# Helix and Loop Contacts on a Bacterial Dehydratase

The target is a bacterial dehydratase, or possibly one domain of it; enzymes of this kind remove water from their substrates. The binder is a 68-residue minibinder that meets it through two helices and a C-terminal loop. Structures and outcomes alike are computed estimates, which only experiments could confirm.

Target sequence: MENYTIETIALDQSHDFQVKIYPAMVDAFTELSGDINPLHTSKTFAMEKGFHDRVVYGMLTASFYSTLIGVFLPGRNALLQELDTTFRKPVFIGDELTVHGRVIDINTRLSRIEVQASITNQIGQKVSKARIKAGIYAE

Starting binder sequence: GVEAFRARLKADPESITKQEHIEALYERRQAQFEAERQGRAAEAEELREQYIEVMRAFEKRFGYGDDQ

This is the structural model for those sequences.
Amino acid sequence: MENYTIETIALDQSHDFQVKIYPAMVDAFTELSGDINPLHTSKTFAMEKGFHDRVVYGMLTASFYSTLIGVFLPGRNALLQELDTTFRKPVFIGDELTVHGRVIDINTRLSRIEVQASITNQIGQKVSKARIKAGIYAE
Amino acid sequence: GVEAFRARLKADPESITKQEHIEALYERRQAQFEAERQGRAAEAEELREQYIEVMRAFEKRFGYGDDQ
């Protein structure tokens, strides 16, 4: 777990990490969120809509932006304050995602950073993009 | 078959319907997971690579639209 401060974080600082989507993650997100929509829970329903399998929740994939901020960039002392995200492509069970973030703004007065982020799948498609604002609290 | 679909994808990709692509994607992912459960690592990796090949071809001809 990283522990950058408002003084040690740098403009253009970046981080990547990888996640593979397992069936158990999707099942757990159904239980956690209560989102029982058949697009996410029924292969048959999803195929009738023209997808090749159940579609992974956009909000499940967006949860990895929380990991990006709270674990890596800036890490331990972060408070995620704002997430503006667009879902670009569907995600499926078994997909191999890369989560990327880059610091694009540092406001030392407010002790706040802005991170431009994206999630990319195993064929190079950007499945989601985000603009994130996070505070960095002093110890 | 797996080899028949791949041969068709190379030789005559325009003959493959959207539904055939969708079925091929699902089948390869399921076969990959089955191979993984059985500890057949080389087969699982081959099926993963085939899924990527089919997905790239699907995106070129049909694609899933951006989430709106």

The target's site is mixed in character. Its loops supply G50, F51, H52, D53, P90, F92, I93, Q122, I123 and Q125. Around them lie the basic residues K20, K43, R88 and K89, the acidic D95 and E96, and P23, M47 and G94.

In the starting binder, helix 2 carries I22, L25, Y26, R29, F33 and E36, helix 3 carries R48, Y51, I52, R56 and E59, and the loop carries Y64, D66 and D67. This design is the first parent. A mutant becomes the new parent only if it comes out ahead; otherwise the parent stands.

## The start of helix 2 and the end of helix 3

The first mutant joins the replacements I22→Q, on helix 2, and E59→H, on helix 3, and comes out level with the parent in the prediction. In the parent, I22 lies against the target's G50 and H52. Q22 keeps H52 and adds a side-chain hydrogen bond to the backbone of G50. H59 retains the hydrogen bond to the target's Q125 and also touches I123. Exchanging greasy contact for polar contact may simply balance out here.

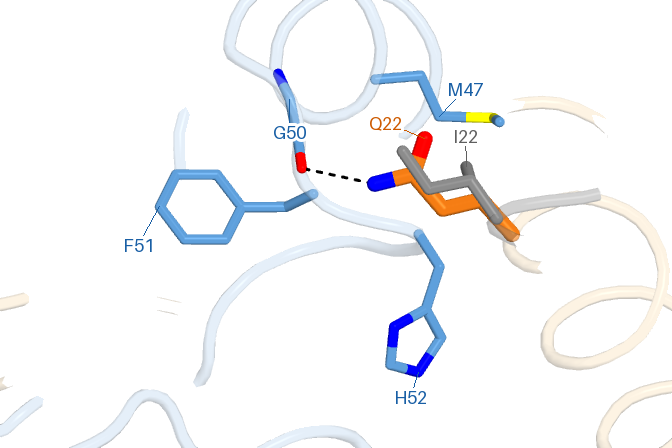
The I22→Q replacement near the target's M47, G50, F51 and H52, with the old side chain gray, the new one orange and the target's residues blue. Only one of the repeated predictions is pictured each time, with dashes for its possible hydrogen bonds; the text follows the consensus of the predictions, so the two can differ.

## The loop and the residues around H52

The replacements Y64→A and D67→Y, both in the loop, leave the next mutant far behind in the prediction. The parent's Y64 touches the target's F51, H52, P90 and F92, and hydrogen-bonds to H52 through its side chain and to K89 through its own backbone. D67 pairs with R88, backbone to backbone. The mutant cannot be placed with confidence, so its new contacts are unknown. Alanine has neither ring nor hydroxyl, which probably contributes to the loss.

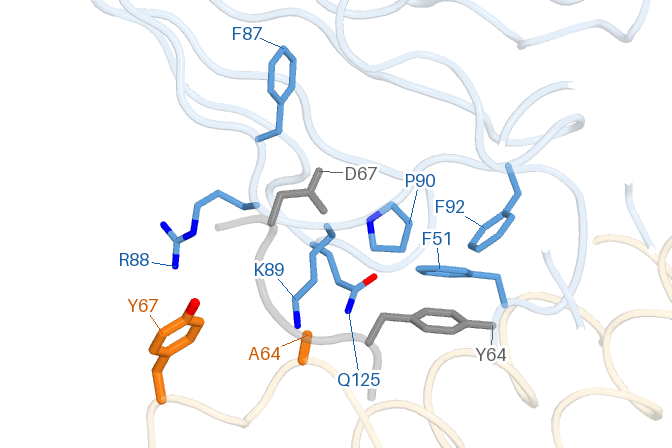
Y64→A and D67→Y laid onto the parent's pose, near the target's F51, F87, R88, K89, P90, F92 and Q125.

With Y26→N on helix 2 and Y64→L in the loop, the modelled interface deteriorates badly. The parent's Y26 rests on the target's K43, H52 and D53, close to the area Y64 covers. Again the model settles on no reliable arrangement. Both replacements remove an aromatic ring beside H52, a likely cost, though the two effects cannot be separated.

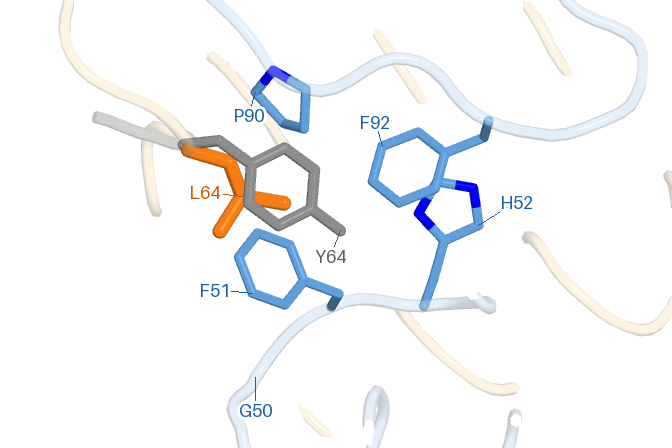
The Y64→L replacement near the target's G50, F51, H52, P90 and F92.

Two neighbors on helix 3 change next, Y51→R and I52→Q, and the mutant falls far behind the parent. Y51 touches and hydrogen-bonds to the target's H52, while I52 lies against Q122. Neither new side chain has a trustworthy position. The loss of the tyrosine's ring at H52 is one plausible reason.

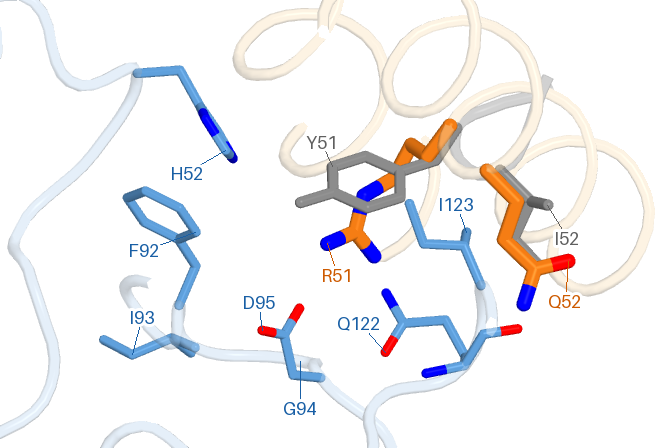
Y51→R and I52→Q laid onto the parent's pose, near the target's H52, F92, I93, G94, D95, Q122 and I123.

Y51→L on helix 3, combined with D66→Y in the loop, also gives a far worse prediction. Leucine is greasy but cannot make the hydrogen bond that Y51 offers the target's H52. The parent's D66 forms a salt bridge with K89, which an uncharged tyrosine cannot replace. The mutant's pose is too uncertain to show which loss matters more.

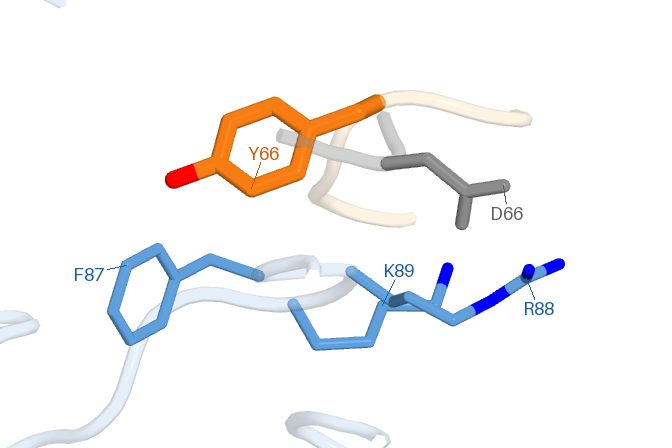
The D66→Y replacement near the target's F87, R88 and K89.

## Charges at the edges

The pair E36→Q, on helix 2, and D67→E, in the loop, makes little difference: mutant and parent are predicted to be about equal. E36 forms a salt bridge with the target's K20, whereas the neutral Q36 makes only slight contact there. E67 loses D67's backbone pairing with R88 and holds no lasting contact. These edge contacts seem to contribute little to the prediction.

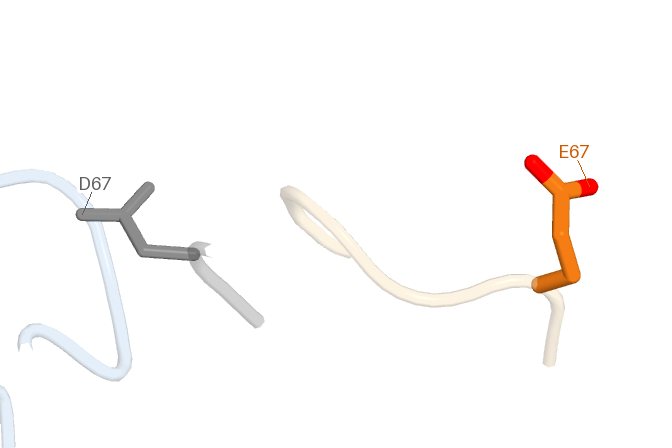
The D67→E replacement, with the old binder laid onto the new pose and no target residue close enough to be drawn.

## Helix 2 from position 22 to position 33

I22→L on helix 2 and D66→T in the loop together put the mutant ahead in the prediction, and both are carried forward. L22 keeps the target's G50 and H52 and adds M47. T66 gives up the salt bridge with K89 and only grazes R88 and K89. The extra greasy contact at M47 may explain the gain, but the pair was not tested apart.

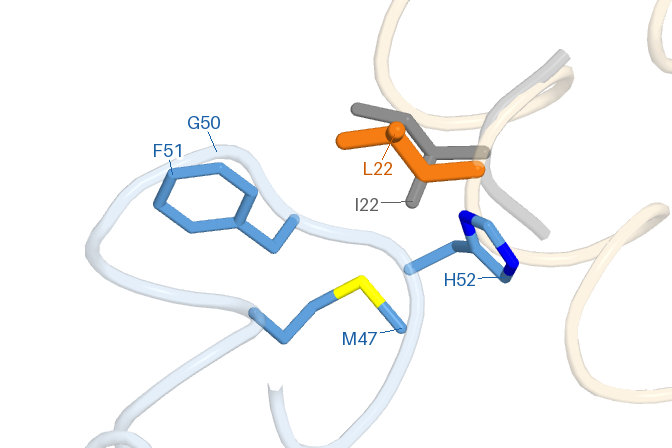
The I22→L replacement near the target's M47, G50, F51 and H52.

Further along the same helix, R28→L and F33→V improve the modelled interface again, and this mutant becomes the parent. Position 28 has no lasting contact with the target before or after. F33 touches the target's I93 and G94, while the smaller V33 sits against P23 instead, and the binder's R29 gains contact with I93. Less bulk at position 33 may let R29 settle closer, although R28→L could also play a part.

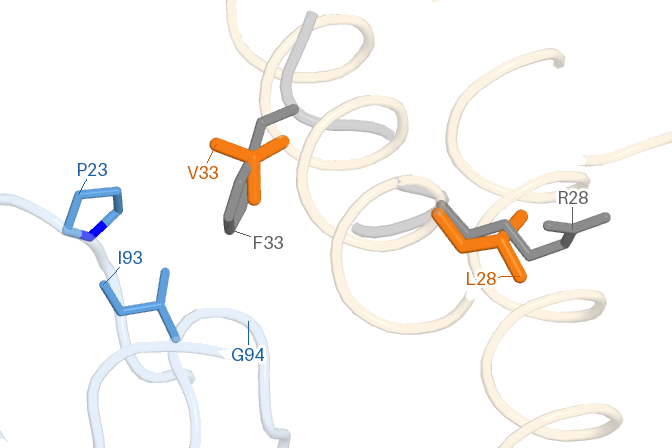
F33→V and R28→L near the target's P23, I93 and G94.

## Helix 2 and the loop together

Y26→N, now paired with Y64→F, drops the mutant far below the parent in the prediction. This time the contacts can be read. N26 touches the target's M47 and H52 and hydrogen-bonds to the backbone of H52, but it loses K43 and D53. F64 still covers F51, H52, P90 and F92, yet all of Y64's hydrogen bonds are gone. Phenylalanine has no hydroxyl to restore those with H52, a probable part of the cost.

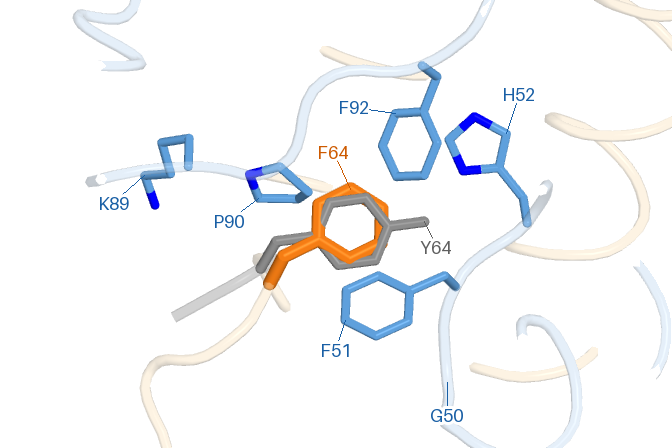
The Y64→F replacement near the target's G50, F51, H52, K89, P90 and F92.

Q30→L on helix 2 and R56→W on helix 3 come out far behind in the prediction. Q30 only brushes the target's D53, while R56 lies along I123. The mutant has no dependable pose. Tryptophan's bulk may fit poorly at I123, but nothing here isolates it from Q30→L.

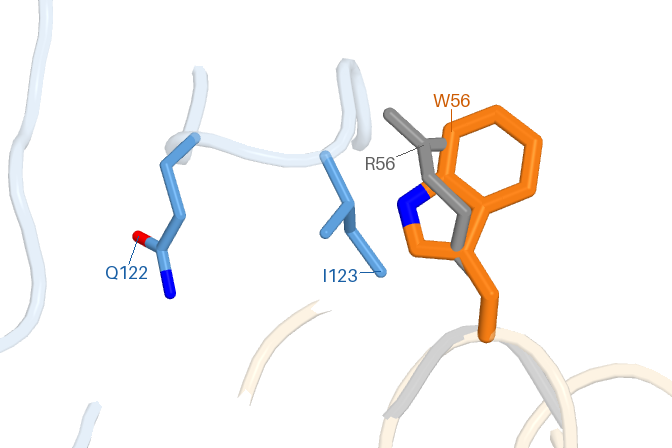
R56→W laid onto the parent's pose, near the target's Q122 and I123.

R56→Q on helix 3 and Y64→R in the loop bring another steep predicted decline. The parent's Y64 sits among the target's F51, H52, P90 and F92, with K89 alongside. R64 would lose the aromatic ring and bring a positive charge near the basic K89, a likely mismatch. No confident contacts remain to test that reading.

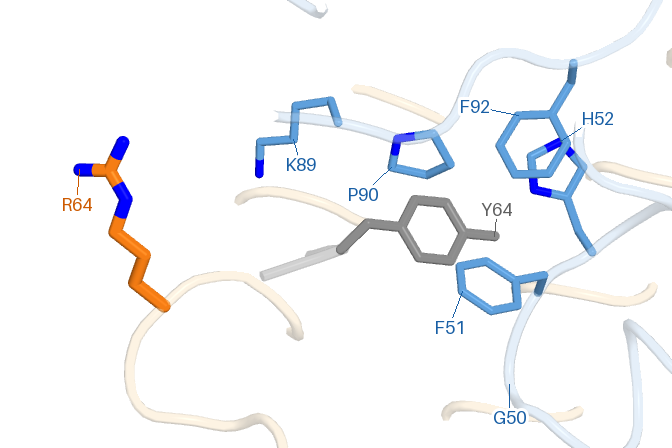
Y64→R laid onto the parent's pose, near the target's G50, F51, H52, K89, P90 and F92.

## The middle of helix 2

With Y26→L and R29→M, one helical turn apart, the modelled interface is far worse. R29 forms a salt bridge with the target's D95, hydrogen-bonds to the backbones of I93 and G94, and rests against both. Methionine has no charge to offer D95, which probably hurts, while Y26→L removes another ring from the area around H52. The mutant's own contacts remain unclear.

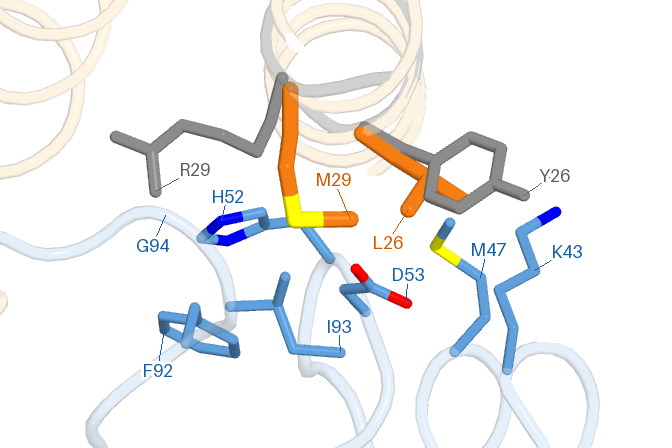
R29→M and Y26→L laid onto the parent's pose, near the target's K43, M47, H52, D53, F92, I93 and G94.

L22→I on helix 2 and D67→E in the loop leave the mutant plainly behind the parent. I22 still touches the target's M47, G50 and H52, so the listed contacts at this position do not explain the result. E67 loses the contact that D67 makes with K89. The same loop replacement cost little in an earlier pair, which hints that the shape of the side chain at position 22 matters.

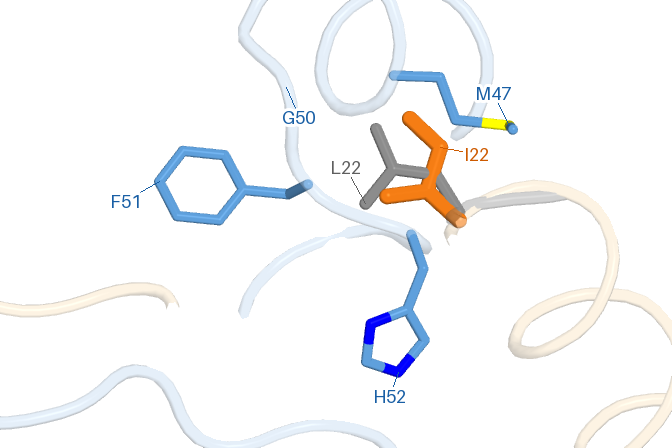
The L22→I replacement near the target's M47, G50, F51 and H52.

L22→F and L25→E, both on helix 2, put the mutant far behind in the prediction. L22 covers the target's M47, G50 and H52, and L25 also lies on H52. No reliable pose emerges. Replacing a greasy leucine with a charged glutamate may be costly, as may the larger ring at position 22.

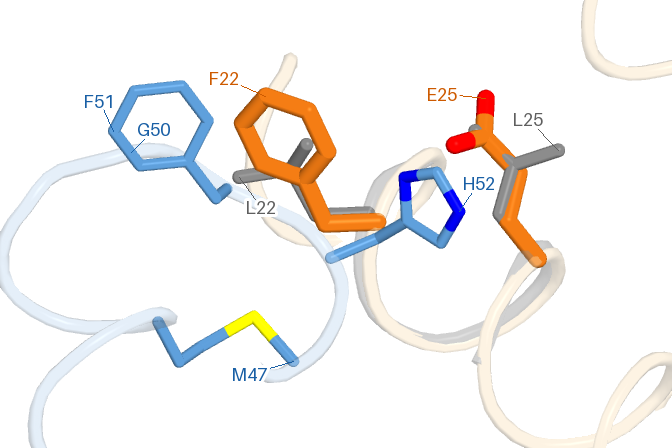
L22→F and L25→E laid onto the parent's pose, near the target's M47, G50, F51 and H52.

R29→F on helix 2, joined by D67→N in the loop, produces a far weaker predicted interface. Phenylalanine, like methionine before it, cannot form the salt bridge with the target's D95. D67 touches K89 in the parent, but the mutant's contacts are not resolved. Loss of the positive charge at position 29 is the simplest inference, without excluding a cost from D67→N.

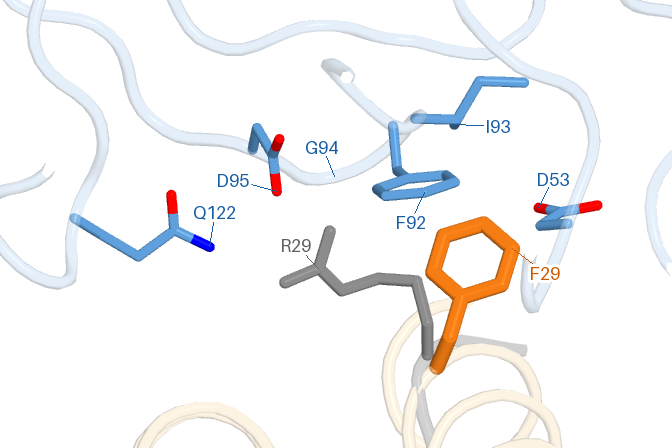
The R29→F replacement near the target's D53, F92, I93, G94, D95 and Q122.

## Both ends of the contact surface

In the loop, Y64→F and D67→A bring the mutant out behind, by a plain rather than a large margin. F64 keeps the target's F51, H52, P90 and F92 but none of the hydrogen bonds. A67 loses K89 and scarcely meets F87. The ring appears to preserve part of Y64's role, while the missing polar contacts probably account for some of the decline.

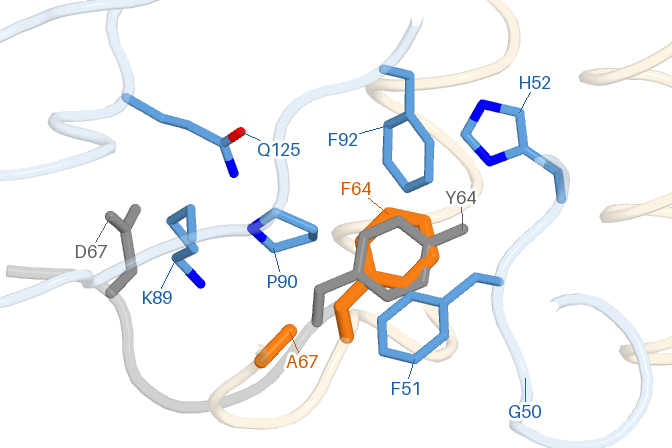
Y64→F and D67→A near the target's G50, F51, H52, K89, P90, F92 and Q125.

V33→F on helix 2 restores the starting residue, and F62→P changes helix 3; together they send the prediction sharply down. V33 lies against the target's P23, while F62 has no lasting contact. Since F33 was workable in earlier parents, the proline, which tends to disrupt helices, is the likelier problem. The uncertain pose cannot settle it.

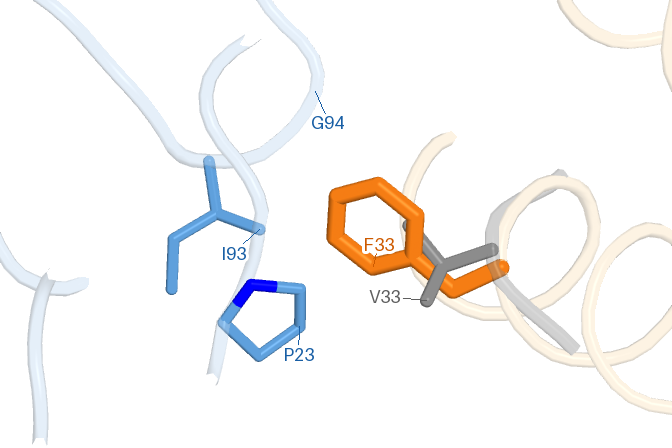
V33→F laid onto the parent's pose, near the target's P23, I93 and G94.

L22→V on helix 2 and R56→I on helix 3 leave the mutant behind the parent in the prediction. V22 keeps the target's H52 but loses M47 and G50, while I56 still touches I123. The shorter valine probably leaves a gap that leucine fills.

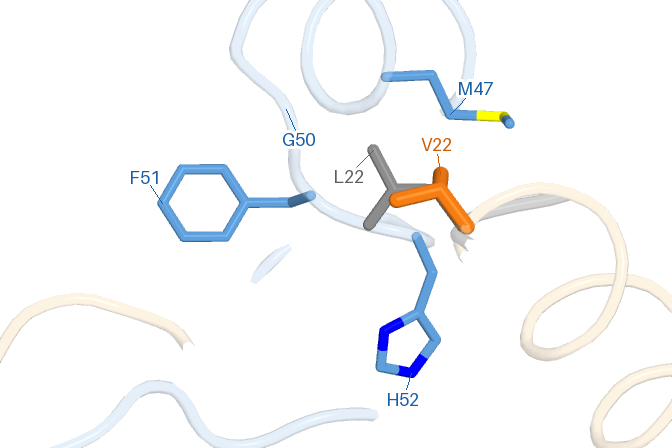
The L22→V replacement near the target's M47, G50, F51 and H52.

G65→D and T66→D, side by side in the loop, yield a mutant on a par with the parent. D66 forms salt bridges with the target's R88 and K89, but D65 loses the backbone hydrogen bond that G65 makes to K89. The added attraction may be offset by that loss.

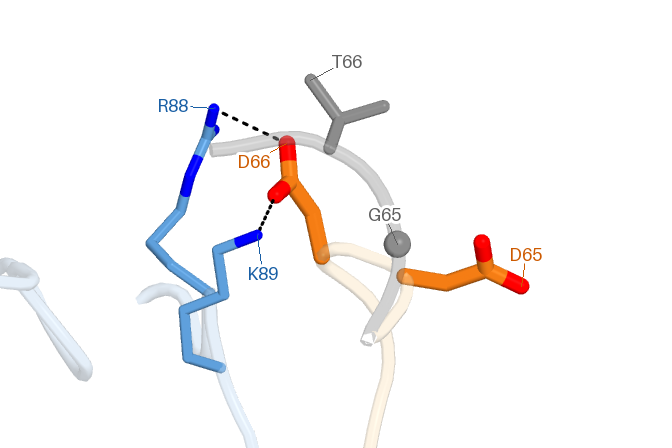
T66→D and G65→D near the target's R88 and K89, with the old binder laid onto the new pose.

## The final interface

The last parent is the overall best, and is predicted to be far better than the starting design. It carries I22→L, R28→L, F33→V and D66→T.

Final binder sequence: GVEAFRARLKADPESITKQEHLEALYELRQAQVEAERQGRAAEAEELREQYIEVMRAFEKRFGYGTDQ

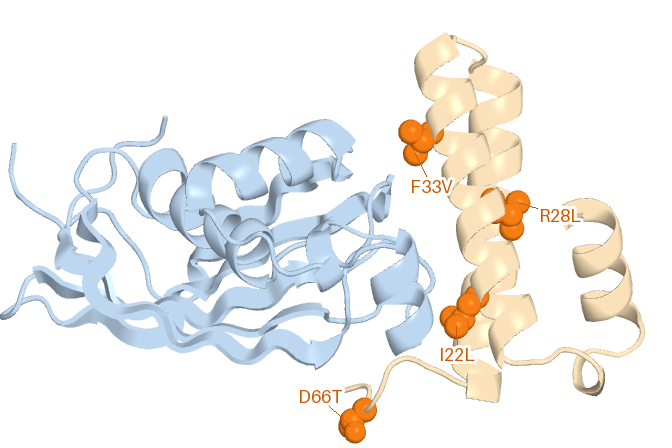
The whole final complex, with the target pale blue, the binder pale orange and the side chains that differ from the start shown as orange spheres.

## What this target wants from a binder

The predictions favor aromatic side chains around the target's H52. Position 64 does best as tyrosine, with both ring and hydroxyl; phenylalanine keeps only the ring, and every mutant lacking Y64 falls behind. Tyrosine is also favored at positions 26 and 51, though each was replaced only alongside another residue.

Position 22 suits leucine, which reaches the target's M47, G50 and H52; isoleucine, valine and phenylalanine all appear in weaker pairs. Position 29 favors arginine opposite the acidic D95, and position 33 a small greasy residue against P23, though the valine there arrived together with R28→L.

The edges are more forgiving. Changes at positions 36, 59, 65 and 66 appear in pairs that match the parent, so extra charge near K20, R88 or K89 is no assured gain. What the predictions advise against is stripping rings from around H52, removing the positive charge facing D95, and, more tentatively, placing a proline in helix 3.